The target was large ribosomal subunit protein uL24.

Target sequence: MQIRKGDTVVVISGKDKGKVGTVLRAIPKANKVVVEGVNVQTKHAKATRTSASEIKHIEGPIDASNVMFYEKDSKQGVRLGTKIENGKKVRYSKKTNAVVD

Starting antibody Fv, numbered sequentially along its heavy (H:) and light (L:) chains: VH: QVQLVQSGAEVKKPGASVKVSCKASGYTINFFMMNWMRQAPGQGLEWMGWILPVIDGTTYADKFQGRVTFTLDTSISTAYMELSRLRSDDTAVYYCARANVSSGQALDYWGQGTLVTVSS VL: DVVMTQSPLSLPVTLGQPASISCRSSQSLLDSDGNNYLHWYLQKPGQSPQLLIYLASNRYSGVPDRFSGSGSGTDFTLKISRVEAEDVGVYYCMQSLNDPKTFGQGTKLEIK

Here is the predicted structure of the unmutated complex.
Amino acid sequence: MQIRKGDTVVVISGKDKGKVGTVLRAIPKANKVVVEGVNVQTKHAKATRTSASEIKHIEGPIDASNVMFYEKDSKQGVRLGTKIENGKKVRYSKKTNAVVD
Amino acid sequence: QVQLVQSGAEVKKPGASVKVSCKASGYTINFFMMNWMRQAPGQGLEWMGWILPVIDGTTYADKFQGRVTFTLDTSISTAYMELSRLRSDDTAVYYCARANVSSGQALDYWGQGTLVTVSS
Amino acid sequence: DVVMTQSPLSLPVTLGQPASISCRSSQSLLDSDGNNYLHWYLQKPGQSPQLLIYLASNRYSGVPDRFSGSGSGTDFTLKISRVEAEDVGVYYCMQSLNDPKTFGQGTKLEIK
């Protein structure tokens, strides 16, 4: 999975298609990501003796194949490649060849 | 102020093609789906598909697949819909409309419509 | 495809009286985010459609508060508390949860 926590991504399928957001968490074993403002789920927090019930809006995970890395300069989702640069494995935009790391 | 301005009315013969333009102003069109709808005389609204530049995405309703093409020129903020192999039942007013993902893909701004008449 | 069914298809109303339009979908429009992906539009005579209500119950900017939307899942209602002459036209519901996006047949509101 090439998408990492802190990346800016664009959603490419589903109801959130076209939303741009920051990856809050990556889940590599499940090939899933949690993206700010994407797949927001409504959850009811039950009342307790000291607090009333409330409704919470929490981002759920989505499949990493449903996002692309967002390249700000081109204002577009792009595919990533990997290459060795100065002895390190880095990610680069296949559209502009710019290193994104 | 967001505005969508479409090209003028057209009269076509069966078998021809038509290309309708939709010029956007007041926002950056890269990030919003541009939807296309049509409305035959006295009939309801029919969705034709969308184009979304930020993901290089297009979708066409099955009915129009193979006959319709959506393009967009971001340098002049203009979307285009081209419908080929026209027939008389393609006579309709054609609309572009912007979808807003923050409003659940509601179509918040519409062009004024372009009447396309197909007659022999 | 999600089928959207409006009723009534023709709605004659006396000025100043309330009006109610029903829209039913063949599938639930309620998403896990708690929103219903159902929108209402008005097409006034000779004009393009305009957005009235988005996500079932939210009035779009500039829409008078006499318009309200309600419902969830598969059953939705648009209400006009007091019909005015400018409310004449055809009302459409539309679902946006699934492609293809689909519209109801339209409800023609007329002053009788």

All structures, and all verdicts on whether a substitution helped, hurt or preserved binding, were computed rather than measured.

The first round changed H:isoleucine 55 to tryptophan and L:serine 32 to histidine. H:Ile55, in CDR-H2, lay against the target's Val10, Ile12 and Lys17, while L:Ser32, in CDR-L1, shared a backbone hydrogen bond with target Thr42. The variant was predicted to bind far more weakly than the starting design, which remained the template. It could not be placed reliably on the target. The bulky indole may not have fitted, although the histidine could also have been responsible.

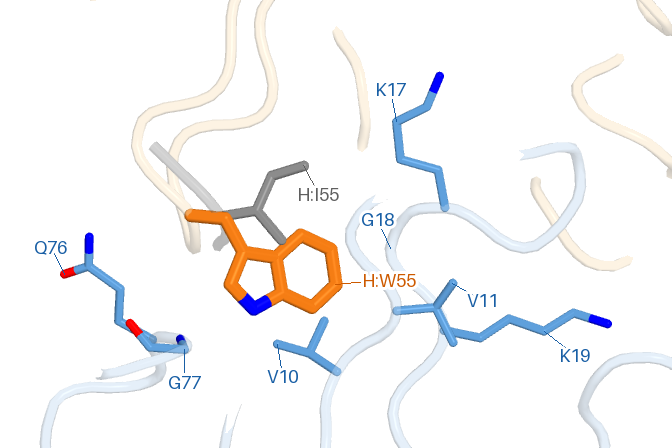
H:isoleucine 55 to tryptophan, overlaid on the template's pose near target Val10 and Lys17, with the old side chain gray, the new one orange and target residues blue. These views use one predicted model apiece and draw its polar contacts as dashes; some don't hold up in repeat predictions, and the text doesn't count them.

Round 2 combined H:phenylalanine 31 to arginine with H:glycine 57 to glutamate. The CDR-H1 phenylalanine touched target Tyr70 and Lys75, and the CDR-H2 glycine had no lasting contact. The pair scored level with the template and was not kept. H:Arg31 now met target Val20, and H:Glu57 formed a salt bridge with target Lys17, which lost its bridge to L:Asp99. Gains and losses probably cancelled.

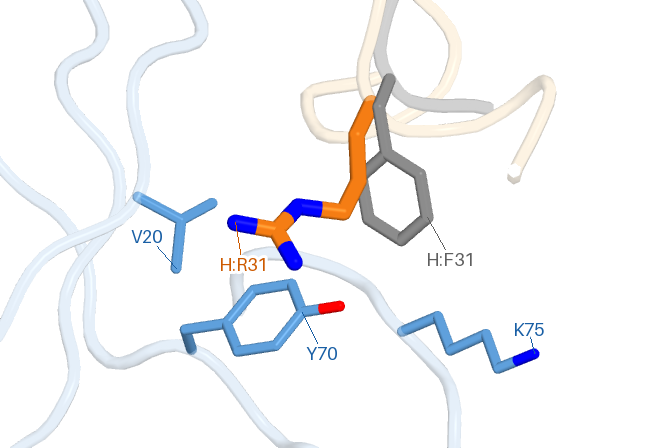
H:phenylalanine 31 to arginine, with target Val20, Tyr70 and Lys75.

Next came H:isoleucine 55 to phenylalanine, at the contact with target Val10, Ile12 and Lys17, and L:leucine 97 to isoleucine, at a CDR-L3 position that grazed target Lys15. Together they were predicted to diminish binding sharply. No dependable binding mode emerged. An aromatic ring may again have been too large at H:55, but neither substitution was tested alone.

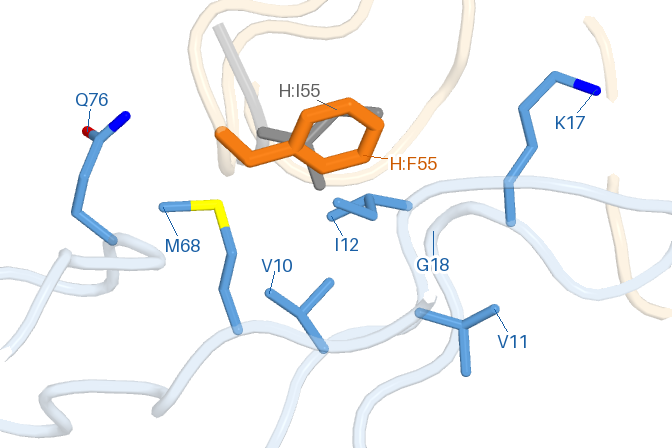
H:isoleucine 55 to phenylalanine, beside target Val10, Ile12 and Lys17.

Round 4 changed H:tryptophan 50 to threonine and H:glutamine 105 to aspartate. The CDR-H2 tryptophan rested against target Lys17, and the CDR-H3 glutamine hydrogen-bonded to the backbone of target Lys15. This variant scored far below the template. Its placement was uncertain, though both new side chains were plausibly too short to preserve those contacts.

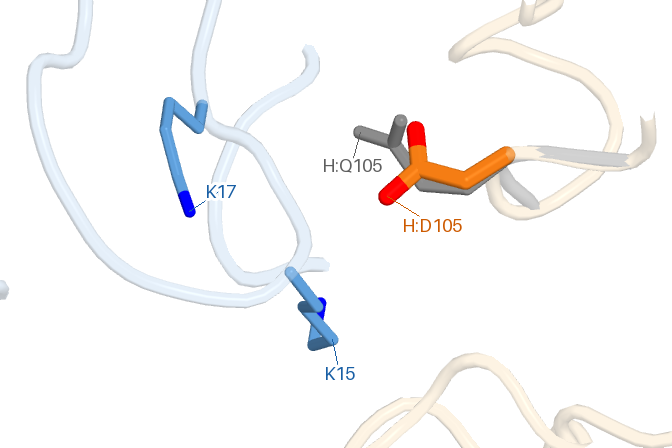
H:glutamine 105 to aspartate, overlaid on the template's pose near target Lys15 and Lys17.

Round 5 made a single substitution, H:isoleucine 55 to valine, against target Val10, Ile12 and Lys17. It was predicted to bind more weakly. Valine kept the two hydrophobic partners but no longer reached Lys17, which now had the like charge of L:Lys101 nearby. Taken with the aromatic variants, this suggested that isoleucine's size and shape suited the site.

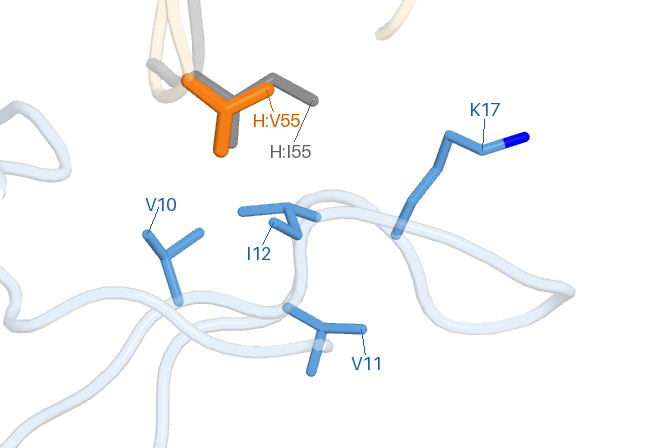
H:isoleucine 55 to valine, with target Val10, Ile12 and Lys17.

In round 6, L:serine 32 to glycine altered the residue whose backbone bonded to target Thr42. Predicted binding was essentially unchanged, and the serine stayed. The glycine made no persistent contact, while H:Asn30 gained one with target Lys75. The hydrogen bond was apparently dispensable, or its loss was offset.

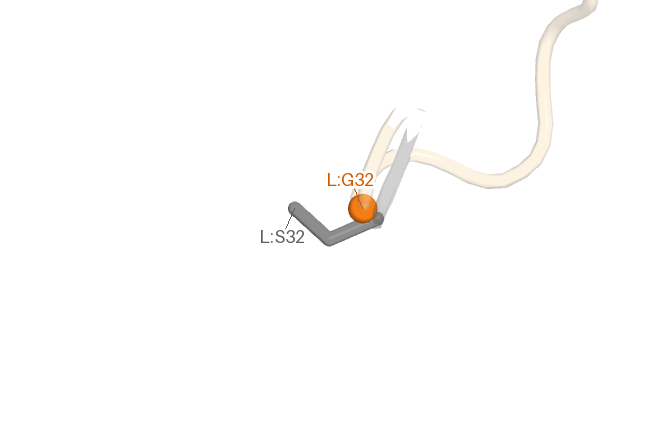
L:serine 32 to glycine, with the template overlaid on the new pose and no target residue close enough to draw.

Round 7 changed L:proline 100 to leucine, at a CDR-L3 position with no regular target contact. This was predicted to boost binding, and the variant became the template. The leucine did not engage the target either. Elsewhere, H:Asn30 met target Lys75 and L:Asp33 lost its salt bridge to target Lys15. These contacts did not explain the gain, though removing proline's backbone constraint may have let the loop settle differently.

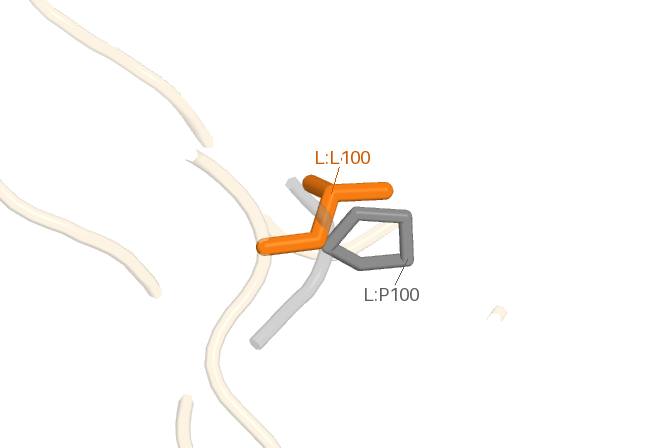
L:proline 100 to leucine, with no target residue close enough to draw.

Round 8 paired H:serine 102 to aspartate with L:aspartate 31 to histidine. The CDR-H3 serine had no stable target partner, whereas the CDR-L1 aspartate lay against target Lys15 in a salt bridge. The variant scored above the template, and both substitutions were carried forward. H:Asp102 formed a salt bridge with target Lys19. L:His31 still touched Lys15, L:Asp33 regained its bridge to that lysine, and H:Val54 added a contact with target Gly18. Pairing another lysine while keeping a partner for Lys15 was a plausible benefit, but the credit could not be divided.

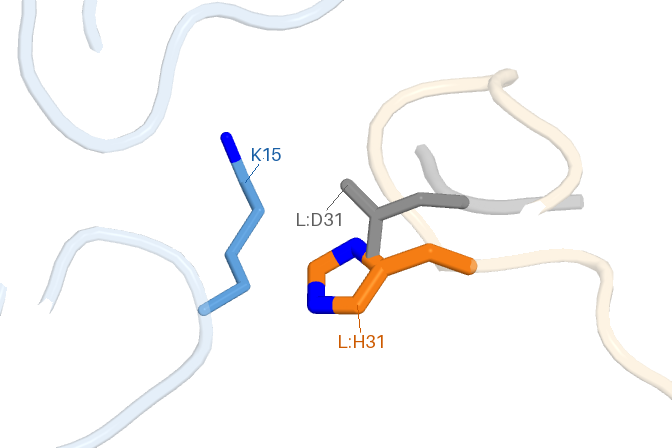
L:aspartate 31 to histidine, beside target Lys15.

Round 9 tried H:valine 101 to isoleucine, where CDR-H3 met target Asp16 and Lys19. It was predicted to bind about as well as the template and was not adopted. Isoleucine touched the same residues, so its extra carbon seemed to add little. The H:Asp102 salt bridge disappeared, as did contacts of H:Met33 with target Lys17 and L:Tyr37 with target Lys15, without evident net cost.

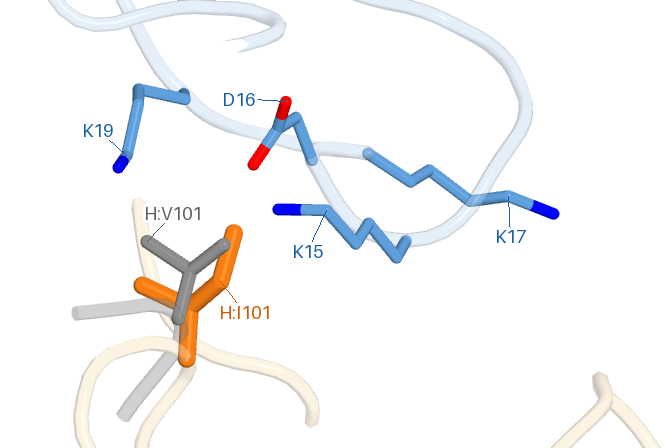
H:valine 101 to isoleucine, near target Asp16 and Lys19.

In round 10, H:glycine 57 to glutamate was joined by H:alanine 99 to glycine in CDR-H3. Neither original residue touched the target consistently. The variant was predicted to bind more tightly and became the template. H:Glu57 lay along target Lys17 and formed a salt bridge with it, while H:Met33 lost its packing there. Unlike in round 2, L:Asp99 kept its own bridge. Giving this lysine a second acidic partner may have helped, but the accompanying substitution and the template both differed from round 2, so the glutamate's effect was not isolated.

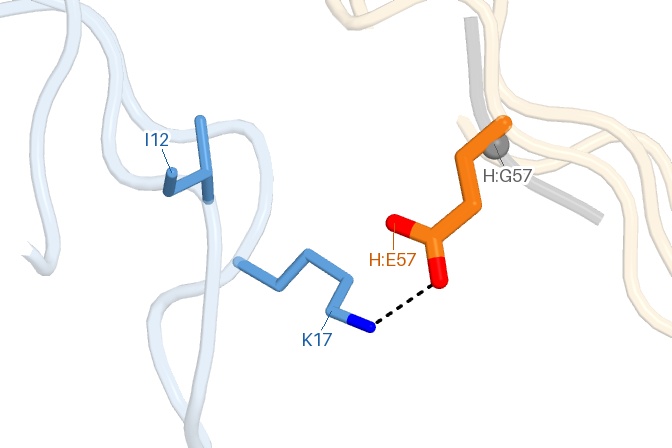
H:glycine 57 to glutamate, with target Ile12 and Lys17.

Round 11 changed H:valine 54 to threonine. This CDR-H2 valine nestled among target Val10, Gly18 and Tyr70, and its backbone bonded to that of target Gly77. The variant scored far below the template. The bond survived, and the H:Pro53 backbone gained another to target Gln76, but the side-chain packing vanished and H:Trp50 lost contact with target Lys17. Threonine is nearly the same size as valine, so the likely problem was a polar hydroxyl in a hydrophobic patch.

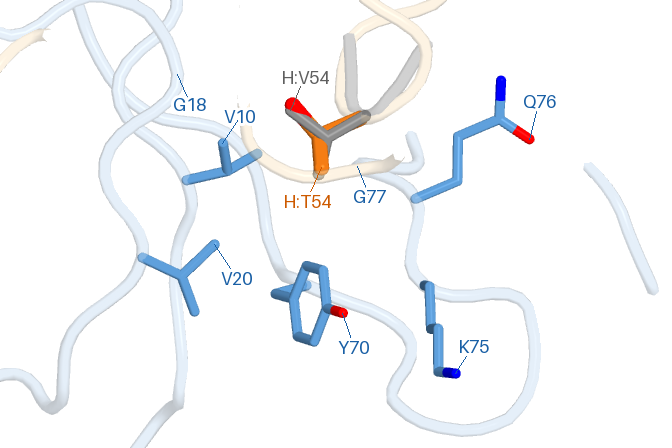
H:valine 54 to threonine, among target Val10, Gly18, Tyr70 and Gly77.

Round 12 combined H:leucine 52 to glutamine with L:aspartate 99 to methionine. Both residues engaged target Lys17, the CDR-H2 leucine by packing and the CDR-L3 aspartate by charge. The pair was predicted to diminish binding greatly, and no reliable complex was obtained. Lysine has a hydrocarbon stem and a charged tip, and these substitutions may have deprived each of a suitable partner.

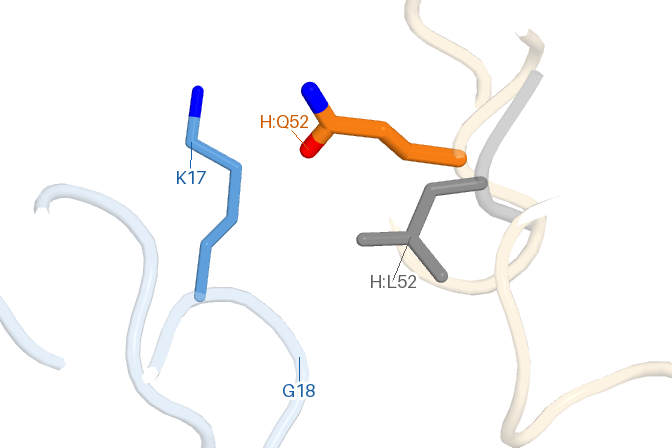
H:leucine 52 to glutamine, overlaid on the template's pose near target Lys17 and Gly18.

Round 13 changed H:valine 54 to leucine, against target Val10, Gly18 and Tyr70, and L:tyrosine 37 to aspartate, where CDR-L1 leaned on target Lys15. The variant was predicted to bind much more weakly. H:Leu54 kept the valine's contacts and added target Val20, but H:Phe31 lost Val20, H:Leu52 lost target Lys17, and L:Asp37 found no lasting partner. Crowding by the leucine, loss of the tyrosine ring, or both could have been to blame.

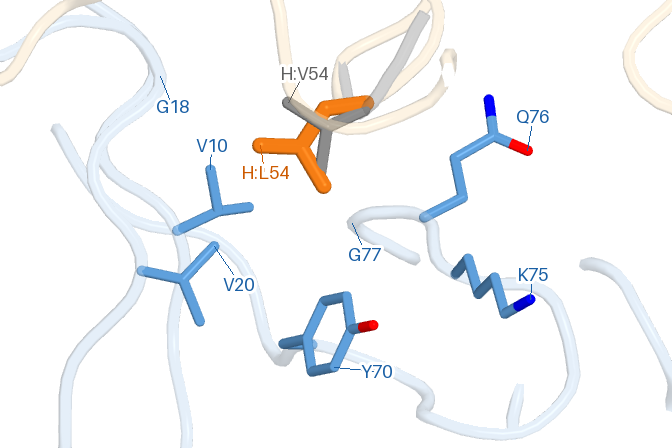
H:valine 54 to leucine, among target Val10, Gly18, Val20 and Tyr70.

In round 14, H:asparagine 30 to methionine replaced a CDR-H1 residue touching target Lys75. It scored below the template. Methionine kept that contact and the H:Pro53 backbone bonded to target Gln76, but H:Trp50 and H:Glu57 no longer packed against target Lys17. The resemblance to round 11 suggested a small shift that loosened the fit around that lysine.

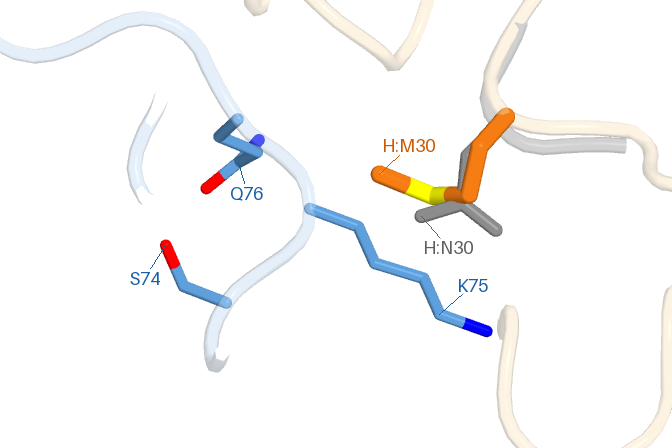
H:asparagine 30 to methionine, near target Ser74, Lys75 and Gln76.

Round 15 put H:leucine 52 to glutamine together with H:proline 53 to threonine. The leucine flanked target Lys17, and the proline only brushed target Gln76. Much weaker binding was predicted, with no trustworthy placement on the target. Both variants containing H:Gln52 had now fared badly, consistent with a need for hydrophobic packing there, though losing the proline could also have reshaped CDR-H2.

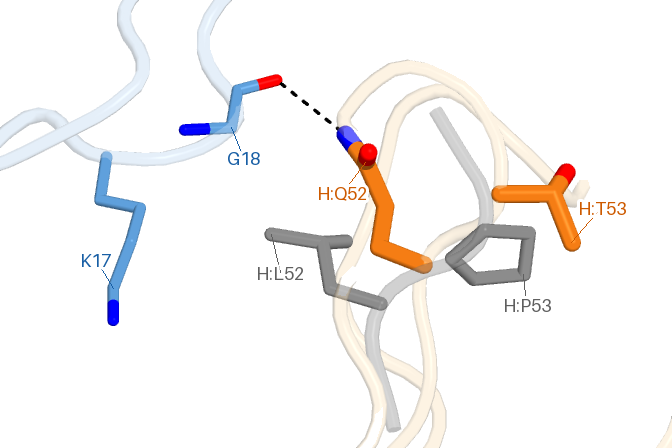
H:leucine 52 to glutamine and H:proline 53 to threonine, beside target Lys17 and Gly18.

Round 16 changed H:methionine 33 to glutamate and L:asparagine 35 to lysine. The CDR-H1 methionine by now only skimmed target Lys17, and the CDR-L1 asparagine had no sustained contact. The variant scored far below the template. Neither new charge found a target partner, and H:Trp50 lost its contact with Lys17. An unpaired acid, or a new positive charge near a lysine-rich surface, may have been costly.

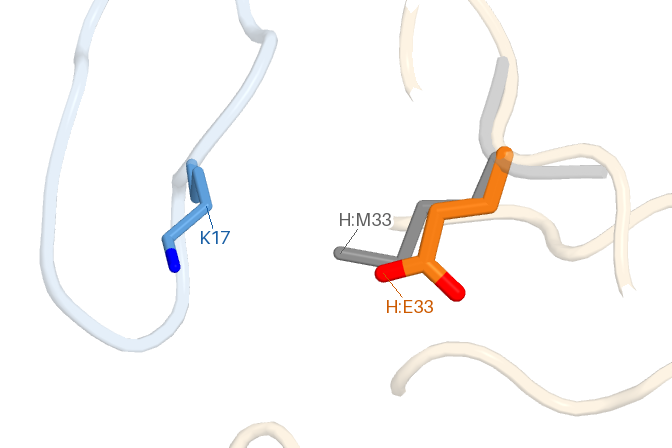
H:methionine 33 to glutamate, near target Lys17.

The best design was the template from round 10, predicted to bind far more tightly than the start and with a confidently modelled interface. It carried L:proline 100 to leucine, H:serine 102 to aspartate, L:aspartate 31 to histidine, H:glycine 57 to glutamate and H:alanine 99 to glycine.

Final design: VH: QVQLVQSGAEVKKPGASVKVSCKASGYTINFFMMNWMRQAPGQGLEWMGWILPVIDETTYADKFQGRVTFTLDTSISTAYMELSRLRSDDTAVYYCARGNVDSGQALDYWGQGTLVTVSS VL: DVVMTQSPLSLPVTLGQPASISCRSSQSLLHSDGNNYLHWYLQKPGQSPQLLIYLASNRYSGVPDRFSGSGSGTDFTLKISRVEAEDVGVYYCMQSLNDLKTFGQGTKLEIK

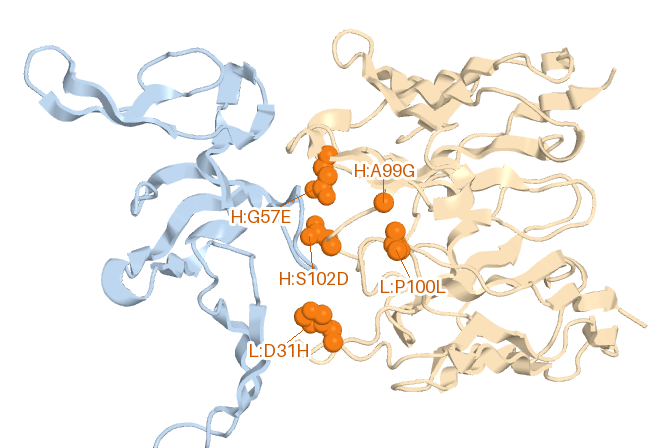
The final complex, with the target pale blue, the binder pale orange and the side chains that differ from the start as orange spheres.

The predictions favored a binder that offered the target's lysines both packing and opposite charge. Target Lys17 was held by hydrophobic H:Trp50, H:Leu52 and H:Ile55 and by acidic H:Glu57 and L:Asp99. Target Lys15 met the rings of L:His31 and L:Tyr37 along with acidic L:Asp33, and target Lys19 met H:Val101 and H:Asp102. For the target's hydrophobic patch of Val10, Ile12, Val20 and Tyr70, they favored closely fitting aliphatic side chains, valine at H:54 and isoleucine at H:55, with H:Phe31 alongside and H:Asn30 retained beside target Lys75.

They disfavored a polar residue at H:54 and a shorter one at H:55. On the less certain evidence of paired substitutions, they also argued against aromatics at H:55, replacing the packing residues around Lys15 and Lys17 with polar ones, and adding charges that had no partner within reach.